# Side-chain substitutions in a nanobody against 4-oxalocrotonate tautomerase

The target, 4-oxalocrotonate tautomerase from Hyphomicrobiales: MPFIRLTILAPSLHGDQVRALQEGTTRLMSSVLGKNPSLTAVLVEQAQPGGWSIGNEAAPVAAHVQAMITAGTNSPSEKARFIVDEMALLKEVLGPDLRDETYIVLHEVPAESWGYGGRTQEDRKKRSEAA

The starting nanobody: QVQLVESGGGLVQPGGSLRLSCAASGFTISDYIMSWVRQAPGEGFEWVSSISRSGFTFDGDSAKGRFTTSRDDAKNTLYLQMSNLQPEDTGVYYCATSRQLANIGAVDSWGQGTQVTVSS

Predicted starting complex, target first:
Amino acid sequence: MPFIRLTILAPSLHGDQVRALQEGTTRLMSSVLGKNPSLTAVLVEQAQPGGWSIGNEAAPVAAHVQAMITAGTNSPSEKARFIVDEMALLKEVLGPDLRDETYIVLHEVPAESWGYGGRTQEDRKKRSEAA
Amino acid sequence: QVQLVESGGGLVQPGGSLRLSCAASGFTISDYIMSWVRQAPGEGFEWVSSISRSGFTFDGDSAKGRFTTSRDDAKNTLYLQMSNLQPEDTGVYYCATSRQLANIGAVDSWGQGTQVTVSS
């Protein structure tokens, strides 16, 4: 159910590294936030060389994570742990040149405001509760 | 002094299994990204698998579904359990430290290697 967008800038990013980011993020969504891995979507995008600055200086290695999850389904401690562990994954894949100024964002979306398969998360919750 | 010593290689028939070990000394393996890398005769190096500092494993295409990497922190030892071995798996298998997961170009320290030969 979660949708995660990873934007990466690196001198090179091999297919195995892309898969490691996708697999690692999916595992953390499951183990830390309790999300169903079979429904977790991870999109990895690559930024243009020279398209990233931190403190108005060029950043040759950079990352950003936007993760959409349903509001009210995770505690503050679970969200904090995901941010720590996702940062560790990014460093392990991209190397030590990744700056601390790497933003990992959990977008908590009201259940009626998003969904998959043409149905809202609110609708899916009501069906599960009625069964 | 950092040292990595592989063992457990040998001759096996197609479809067989082997378990490789990598004994590390001079450092604690759980502080590092550890990788298995192999080299077939006359070819370049291929990344086989990595284990993160936290213990997550990541497998290359050739290993996925057949090989399992694990770590015994008490023995400071890395393992590669190989199953359903095929002739194309023949080569020298190296244990290595790495700066990055899933990147052969980021391997730092290498062991001596252990020979795996798969033939009928």

The site is mostly helical. Target residues D16, Q17, R19, A20, E23, G24 and R27 form one side, L89, E92, V93 and L94 form the other, and H14 and G95 lie in adjoining loops. Numbering is sequential along each chain, with no antibody scheme applied. All structures and binding changes here come from computation, not laboratory measurement.

## S52Y and L101K

Binder S52 in CDR2 grazes target E92, while L101 in CDR3 rests against target E92 and V93 and shares a backbone hydrogen bond with E92. What happens with tyrosine at 52 and lysine at 101?

Predicted binding is far weaker, and no reliable pose emerges. A charge beside nonpolar target V93 may be costly, as may the bulk of tyrosine, but the effects cannot be separated.

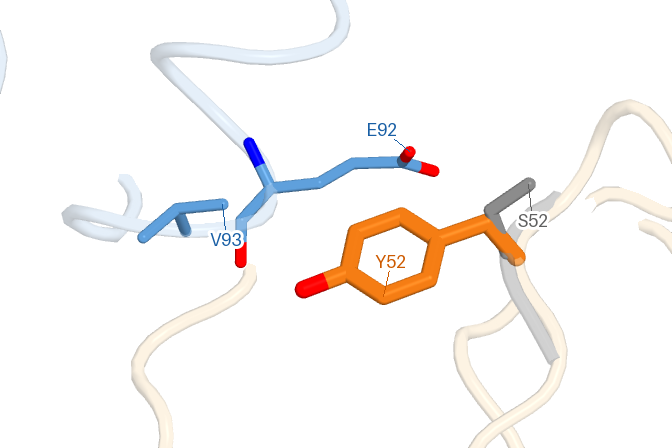
S52Y is laid onto the earlier pose near target E92 and V93, with the old side chain gray, the new one orange and target residues blue. The close-ups each come from a single predicted structure, whose polar contacts are dashed; the text counts only contacts that most of the models share.

## R99K

Binder R99 in CDR3 only brushes target E92 and G95. Can lysine stand in for it?

The variant ranks far lower and cannot be placed confidently on the target. The charge is preserved, and such light contacts do not explain the loss.

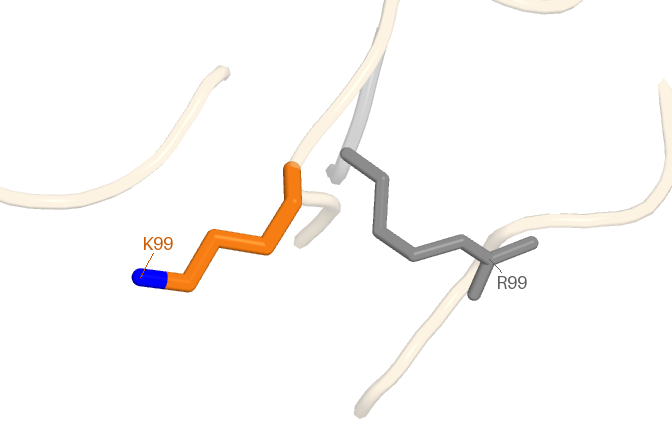
R99K is shown with no target residue near enough to draw.

## F56E and F58L

In CDR2, binder F56 lightly touches target R27 and L28, and F58 covers target A20 and G24. How do glutamate at 56 and leucine at 58 fare?

The pair is computed to be highly unfavorable, leaving the binding mode uncertain. Alanine and glycine expose a flat stretch of helix, which may suit a ring better than branched leucine, though the glutamate could also contribute.

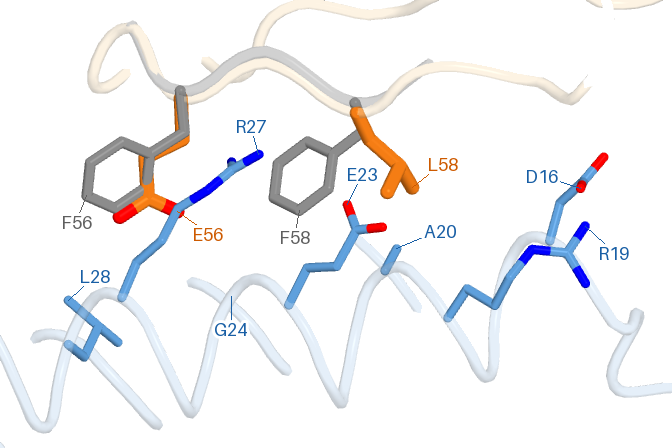
F56E and F58L are laid onto the earlier pose near target A20, G24, R27 and L28.

## Y32R and G105D

Neither binder Y32 in CDR1 nor G105 in CDR3 has a steady contact with the target. What do arginine at 32 and aspartate at 105 do?

Together they are predicted to improve binding, and both are carried forward in the best design so far. D105 forms a hydrogen bond with target H14, while R32 finds no lasting partner and binder R53 loses its packing against target E92. The new bond plausibly explains the gain, although neither substitution is tested alone.

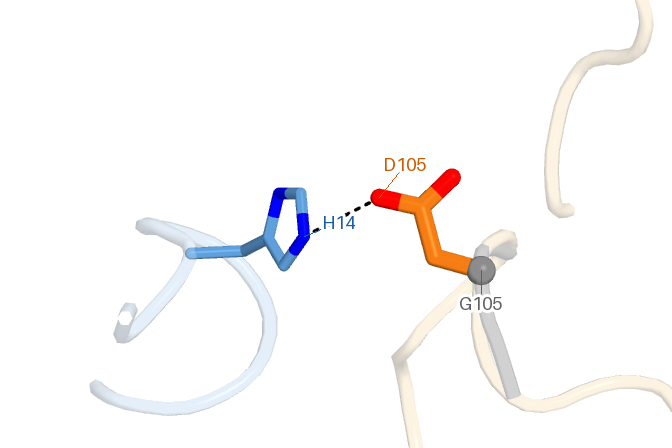
G105D is shown beside target H14.

## N103Q and D105V

In CDR3, binder N103 and D105 both hydrogen-bond to target H14, and N103 also leans on target H14 and Q17. What if they become glutamine and valine?

This round ranks far lower than the best design so far. Q103 keeps the packing but bonds to target Q17 instead, V105 makes no steady contact, and binder Q100 trades its bond to target Q17 for one to the target V93 backbone. Losing the bonds to H14 is a likely cost.

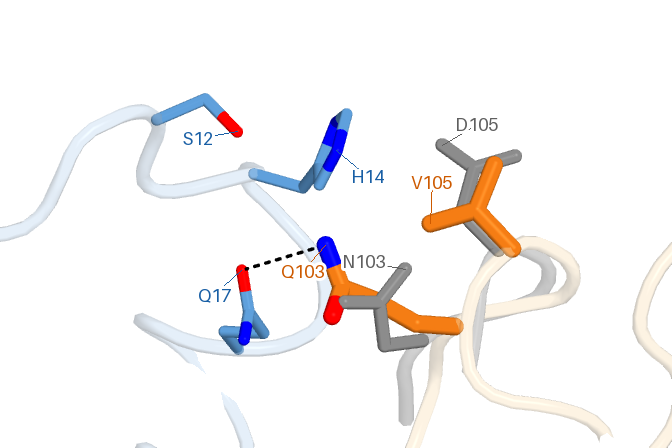
N103Q and D105V appear with target S12, H14 and Q17.

## L101F

Binder L101 lies against target E92 and V93, its backbone bonded to that of E92. How does phenylalanine compare?

It is predicted to be strongly deleterious, and no dependable pose is found. Both side chains are nonpolar, so leucine's size or shape probably matters.

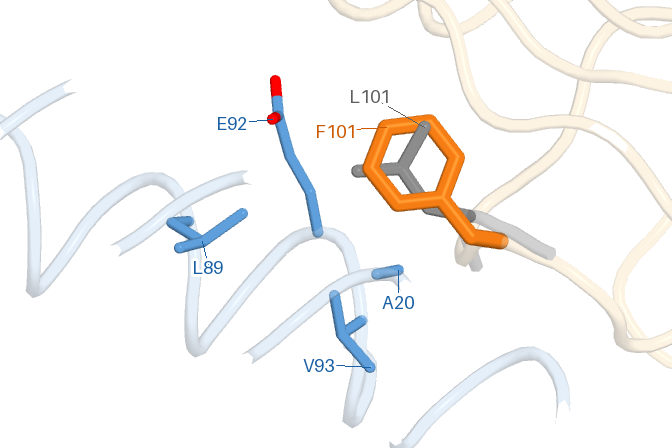
L101F appears among target A20, L89, E92 and V93.

## Q100F and N103K

Binder Q100 in CDR3 lies along target V93, L94 and G95, hydrogen-bonding to target Q17 and the L94 backbone, while binder N103 bonds to target H14. What follows from phenylalanine at 100 and lysine at 103?

Predicted binding is much weaker, with no trustworthy placement. Each substitution removes an amide that can both donate and accept hydrogen bonds, so either could be responsible.

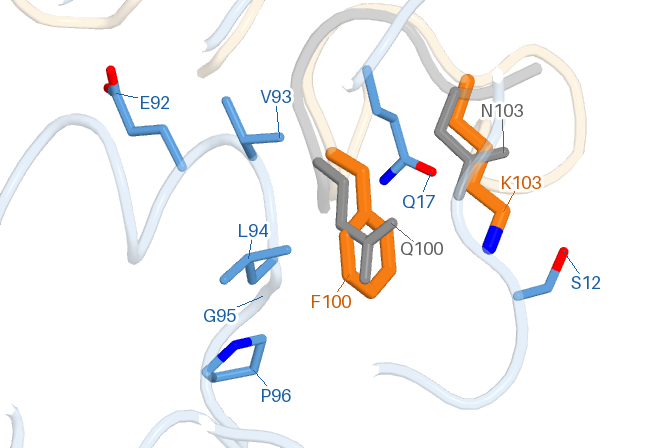
Q100F and N103K are shown near target Q17, V93, L94 and G95.

## F58L

Binder F58 now spans target A20, E23 and G24. What does leucine do here on its own?

It is predicted to impair binding greatly. L58 still meets target A20 and E23 but gives up G24. Binder F56 shifts from target L28 to G24, and binder A102 and N103 lose packing against target Q17 and H14, respectively. The broad ring seems to cover this shallow surface in a way that also helps seat CDR3.

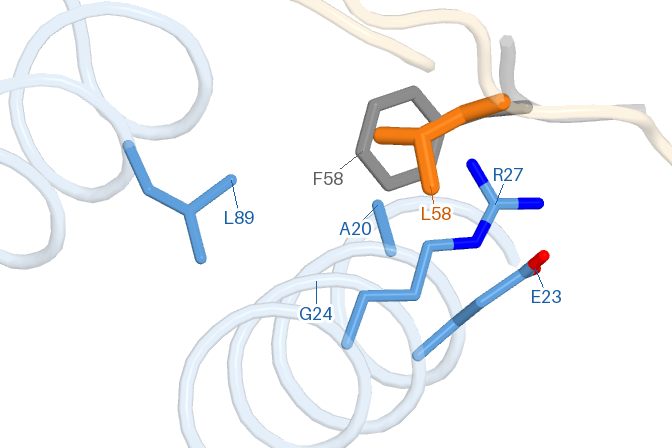
F58L is shown against target A20, E23, G24 and R27.

## Q100Y and L101F

Binder Q100 bonds to target Q17 and the L94 backbone, and binder L101 presses against target E92 and V93. How do tyrosine at 100 and phenylalanine at 101 perform?

They rank far lower, and the pose is unresolved. L101F alone already causes a large predicted loss, so this round says little about tyrosine.

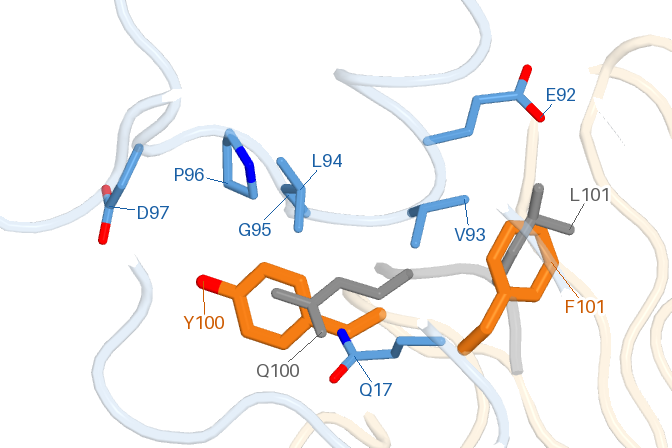
Q100Y and L101F appear near target Q17, E92, V93 and L94.

## T57D

Binder T57 in CDR2 hydrogen-bonds to target R27 through its backbone. Does aspartate make a difference?

The substitution is predicted to be neutral and is not kept. D57 retains the bond, while binder D61 gains contact with target R19 and binder F56 loses contact with target L28. A backbone interaction probably depends little on the side chain, and no salt bridge to R27 appears.

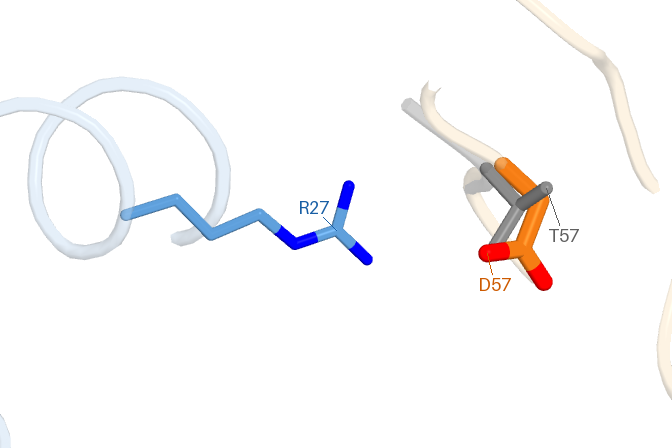
T57D is shown beside target R27.

## I33V and F58V

Binder I33 in CDR1 sits against target E92, and binder F58 against target A20, E23 and G24. What if both become valine?

The result is computed to be very unfavorable. V33 hardly reaches target E92, and V58 keeps only target A20. Binder R53 also loses its backbone bond to E92, and binder D59 approaches the like-charged target E23. The smaller side chains probably leave gaps, consistent with F58L, though the share due to I33V is unknown.

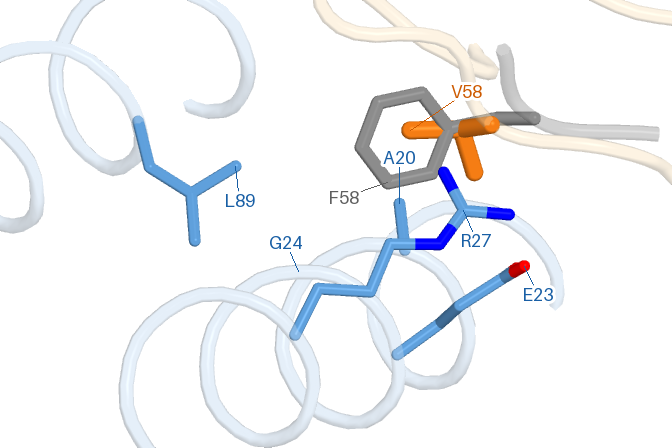
F58V is shown against target A20, E23, G24 and R27.

## Q100H

Binder Q100 links target Q17 and the L94 backbone through hydrogen bonds. Can histidine, also polar, take its place?

Predicted binding is far weaker, and the nanobody has no well-defined position. Polarity alone appears insufficient, perhaps because a rigid ring cannot reproduce glutamine's reach and bonding geometry.

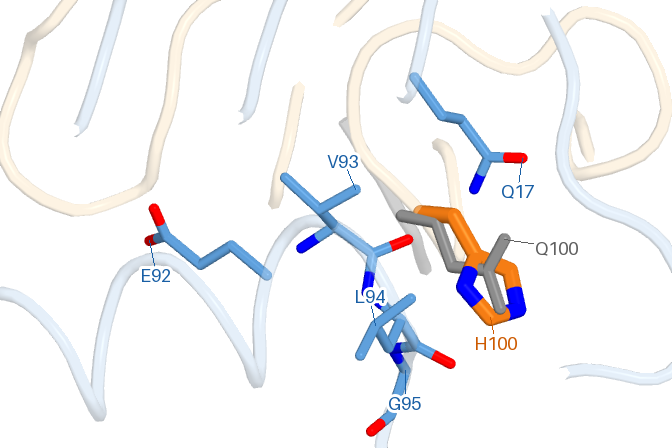
Q100H appears with target Q17, V93, L94 and G95.

## R99S and N103M

Binder R99 skims target E92 and G95, while binder N103 bonds to target H14 and contacts target Q17. What comes of serine at 99 and methionine at 103?

The pair ranks lower. S99 just reaches target E92, and M103 touches target H14 without bonding to it. The bonds from binder D105 to H14 and from binder Q100 to target Q17 also disappear, suggesting that asparagine helps organize its neighbors, though R99S may contribute.

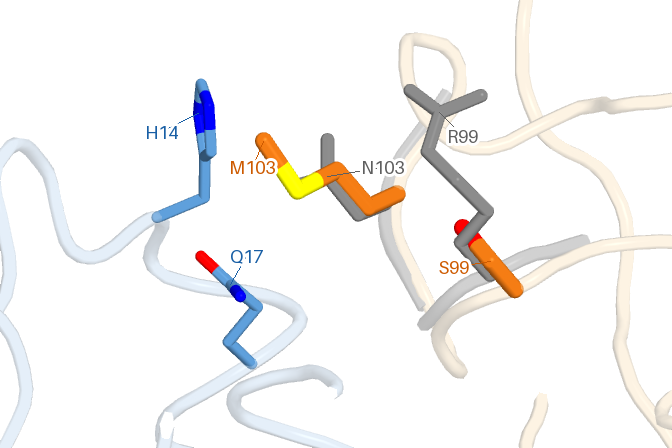
R99S and N103M are shown with target H14 and Q17.

## L101F and N103P

Binder L101 contacts target E92 and V93, and binder N103 contacts target H14 and Q17. How does phenylalanine at 101 combine with proline at 103?

The combination is predicted to be strongly deleterious. Here F101 keeps leucine's contacts, so the ring can be accommodated. P103 touches only target Q17, neither it nor binder D105 bonds to target H14, and binder Q100 again loses its bond to Q17. These polar losses may matter, but L101F is also unfavorable alone.

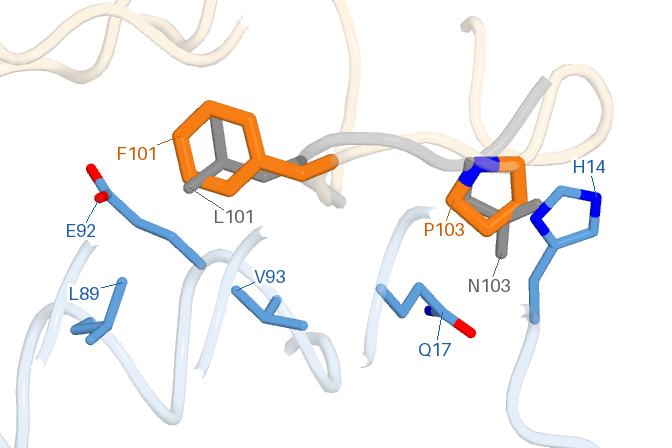
L101F and N103P appear with target H14, Q17, E92 and V93.

## F56M

In the best design so far, binder F56 rests on target L28. What does methionine do in this CDR2 position?

It is predicted to be beneficial and joins Y32R and G105D in the best design so far. M56 settles against target G24 and R27, and binder R53 regains its packing against target E92. A flexible, unbranched chain may follow this part of the helix more closely than a ring.

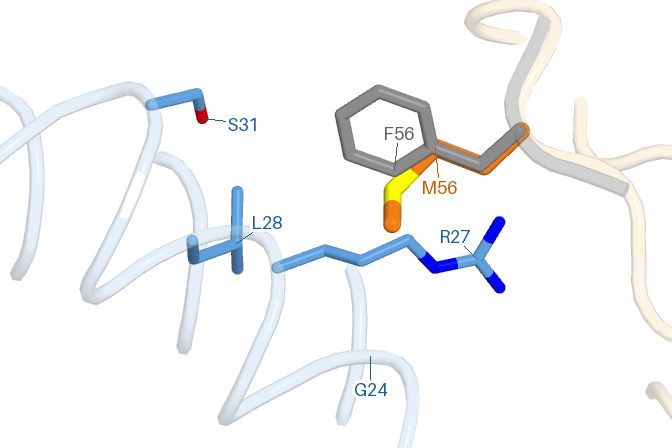
F56M is shown near target G24, R27, L28 and S31.

## R53G and R99I

Binder R53 in CDR2 holds target E92 through a salt bridge, packing and a backbone hydrogen bond, while binder R99 grazes target E92 and G95. What happens with glycine at 53 and isoleucine at 99?

Predicted binding is weaker, and the pair is dropped. G53 keeps only the backbone bond, I99 meets target P96, and binder Q100 loses contact with target G95. The missing salt bridge is a plausible cause, although the substitutions are not separated.

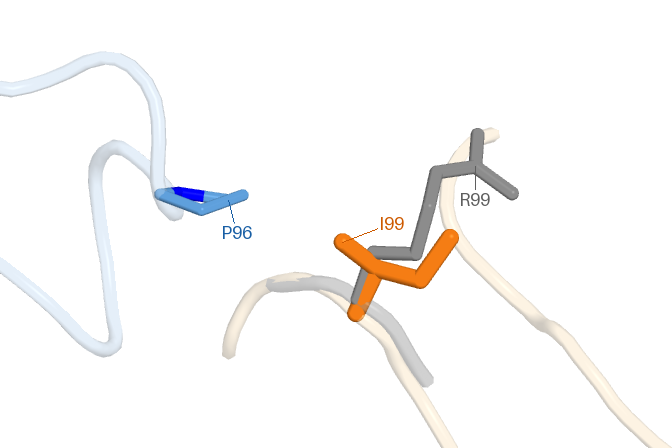
R99I is shown beside target P96.

## The final design and the target's preferences

The overall best design carries Y32R, F56M and G105D. It ranks far higher than the start, and its interface is predicted with moderate confidence.

Its sequence: QVQLVESGGGLVQPGGSLRLSCAASGFTISDRIMSWVRQAPGEGFEWVSSISRSGMTFDGDSAKGRFTTSRDDAKNTLYLQMSNLQPEDTGVYYCATSRQLANIDAVDSWGQGTQVTVSS

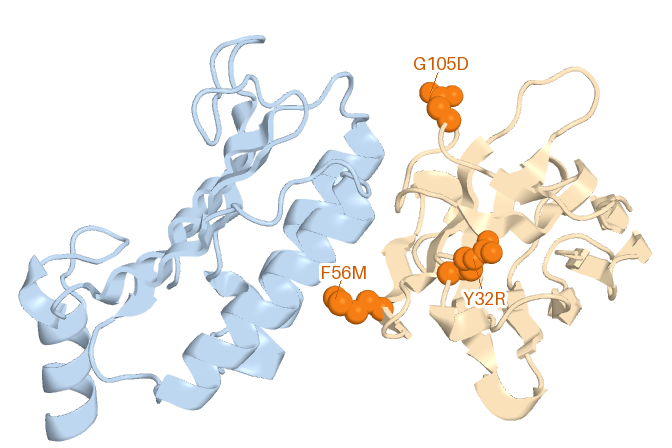
The whole final complex shows the target in pale blue, the binder in pale orange and the side chains that differ from the start as orange spheres.

What does this target want from a binder? Along target A20, G24 and R27, the predictions favor a broad aromatic ring at binder position 58 beside a flexible methionine at 56. Around target E92 to G95, they favor glutamine at 100 and leucine at 101. Paired substitutions give less certain support for binder I33 and R53 against target E92, and for binder N103 and D105 as hydrogen-bond partners of target H14.

The predictions argue against shrinking binder position 58, putting rings at 100 or 101, and giving up the bonds to target H14 and Q17. They also favor keeping binder R99, for reasons its contacts leave unclear, whereas position 57, which bonds through its backbone, tolerates aspartate.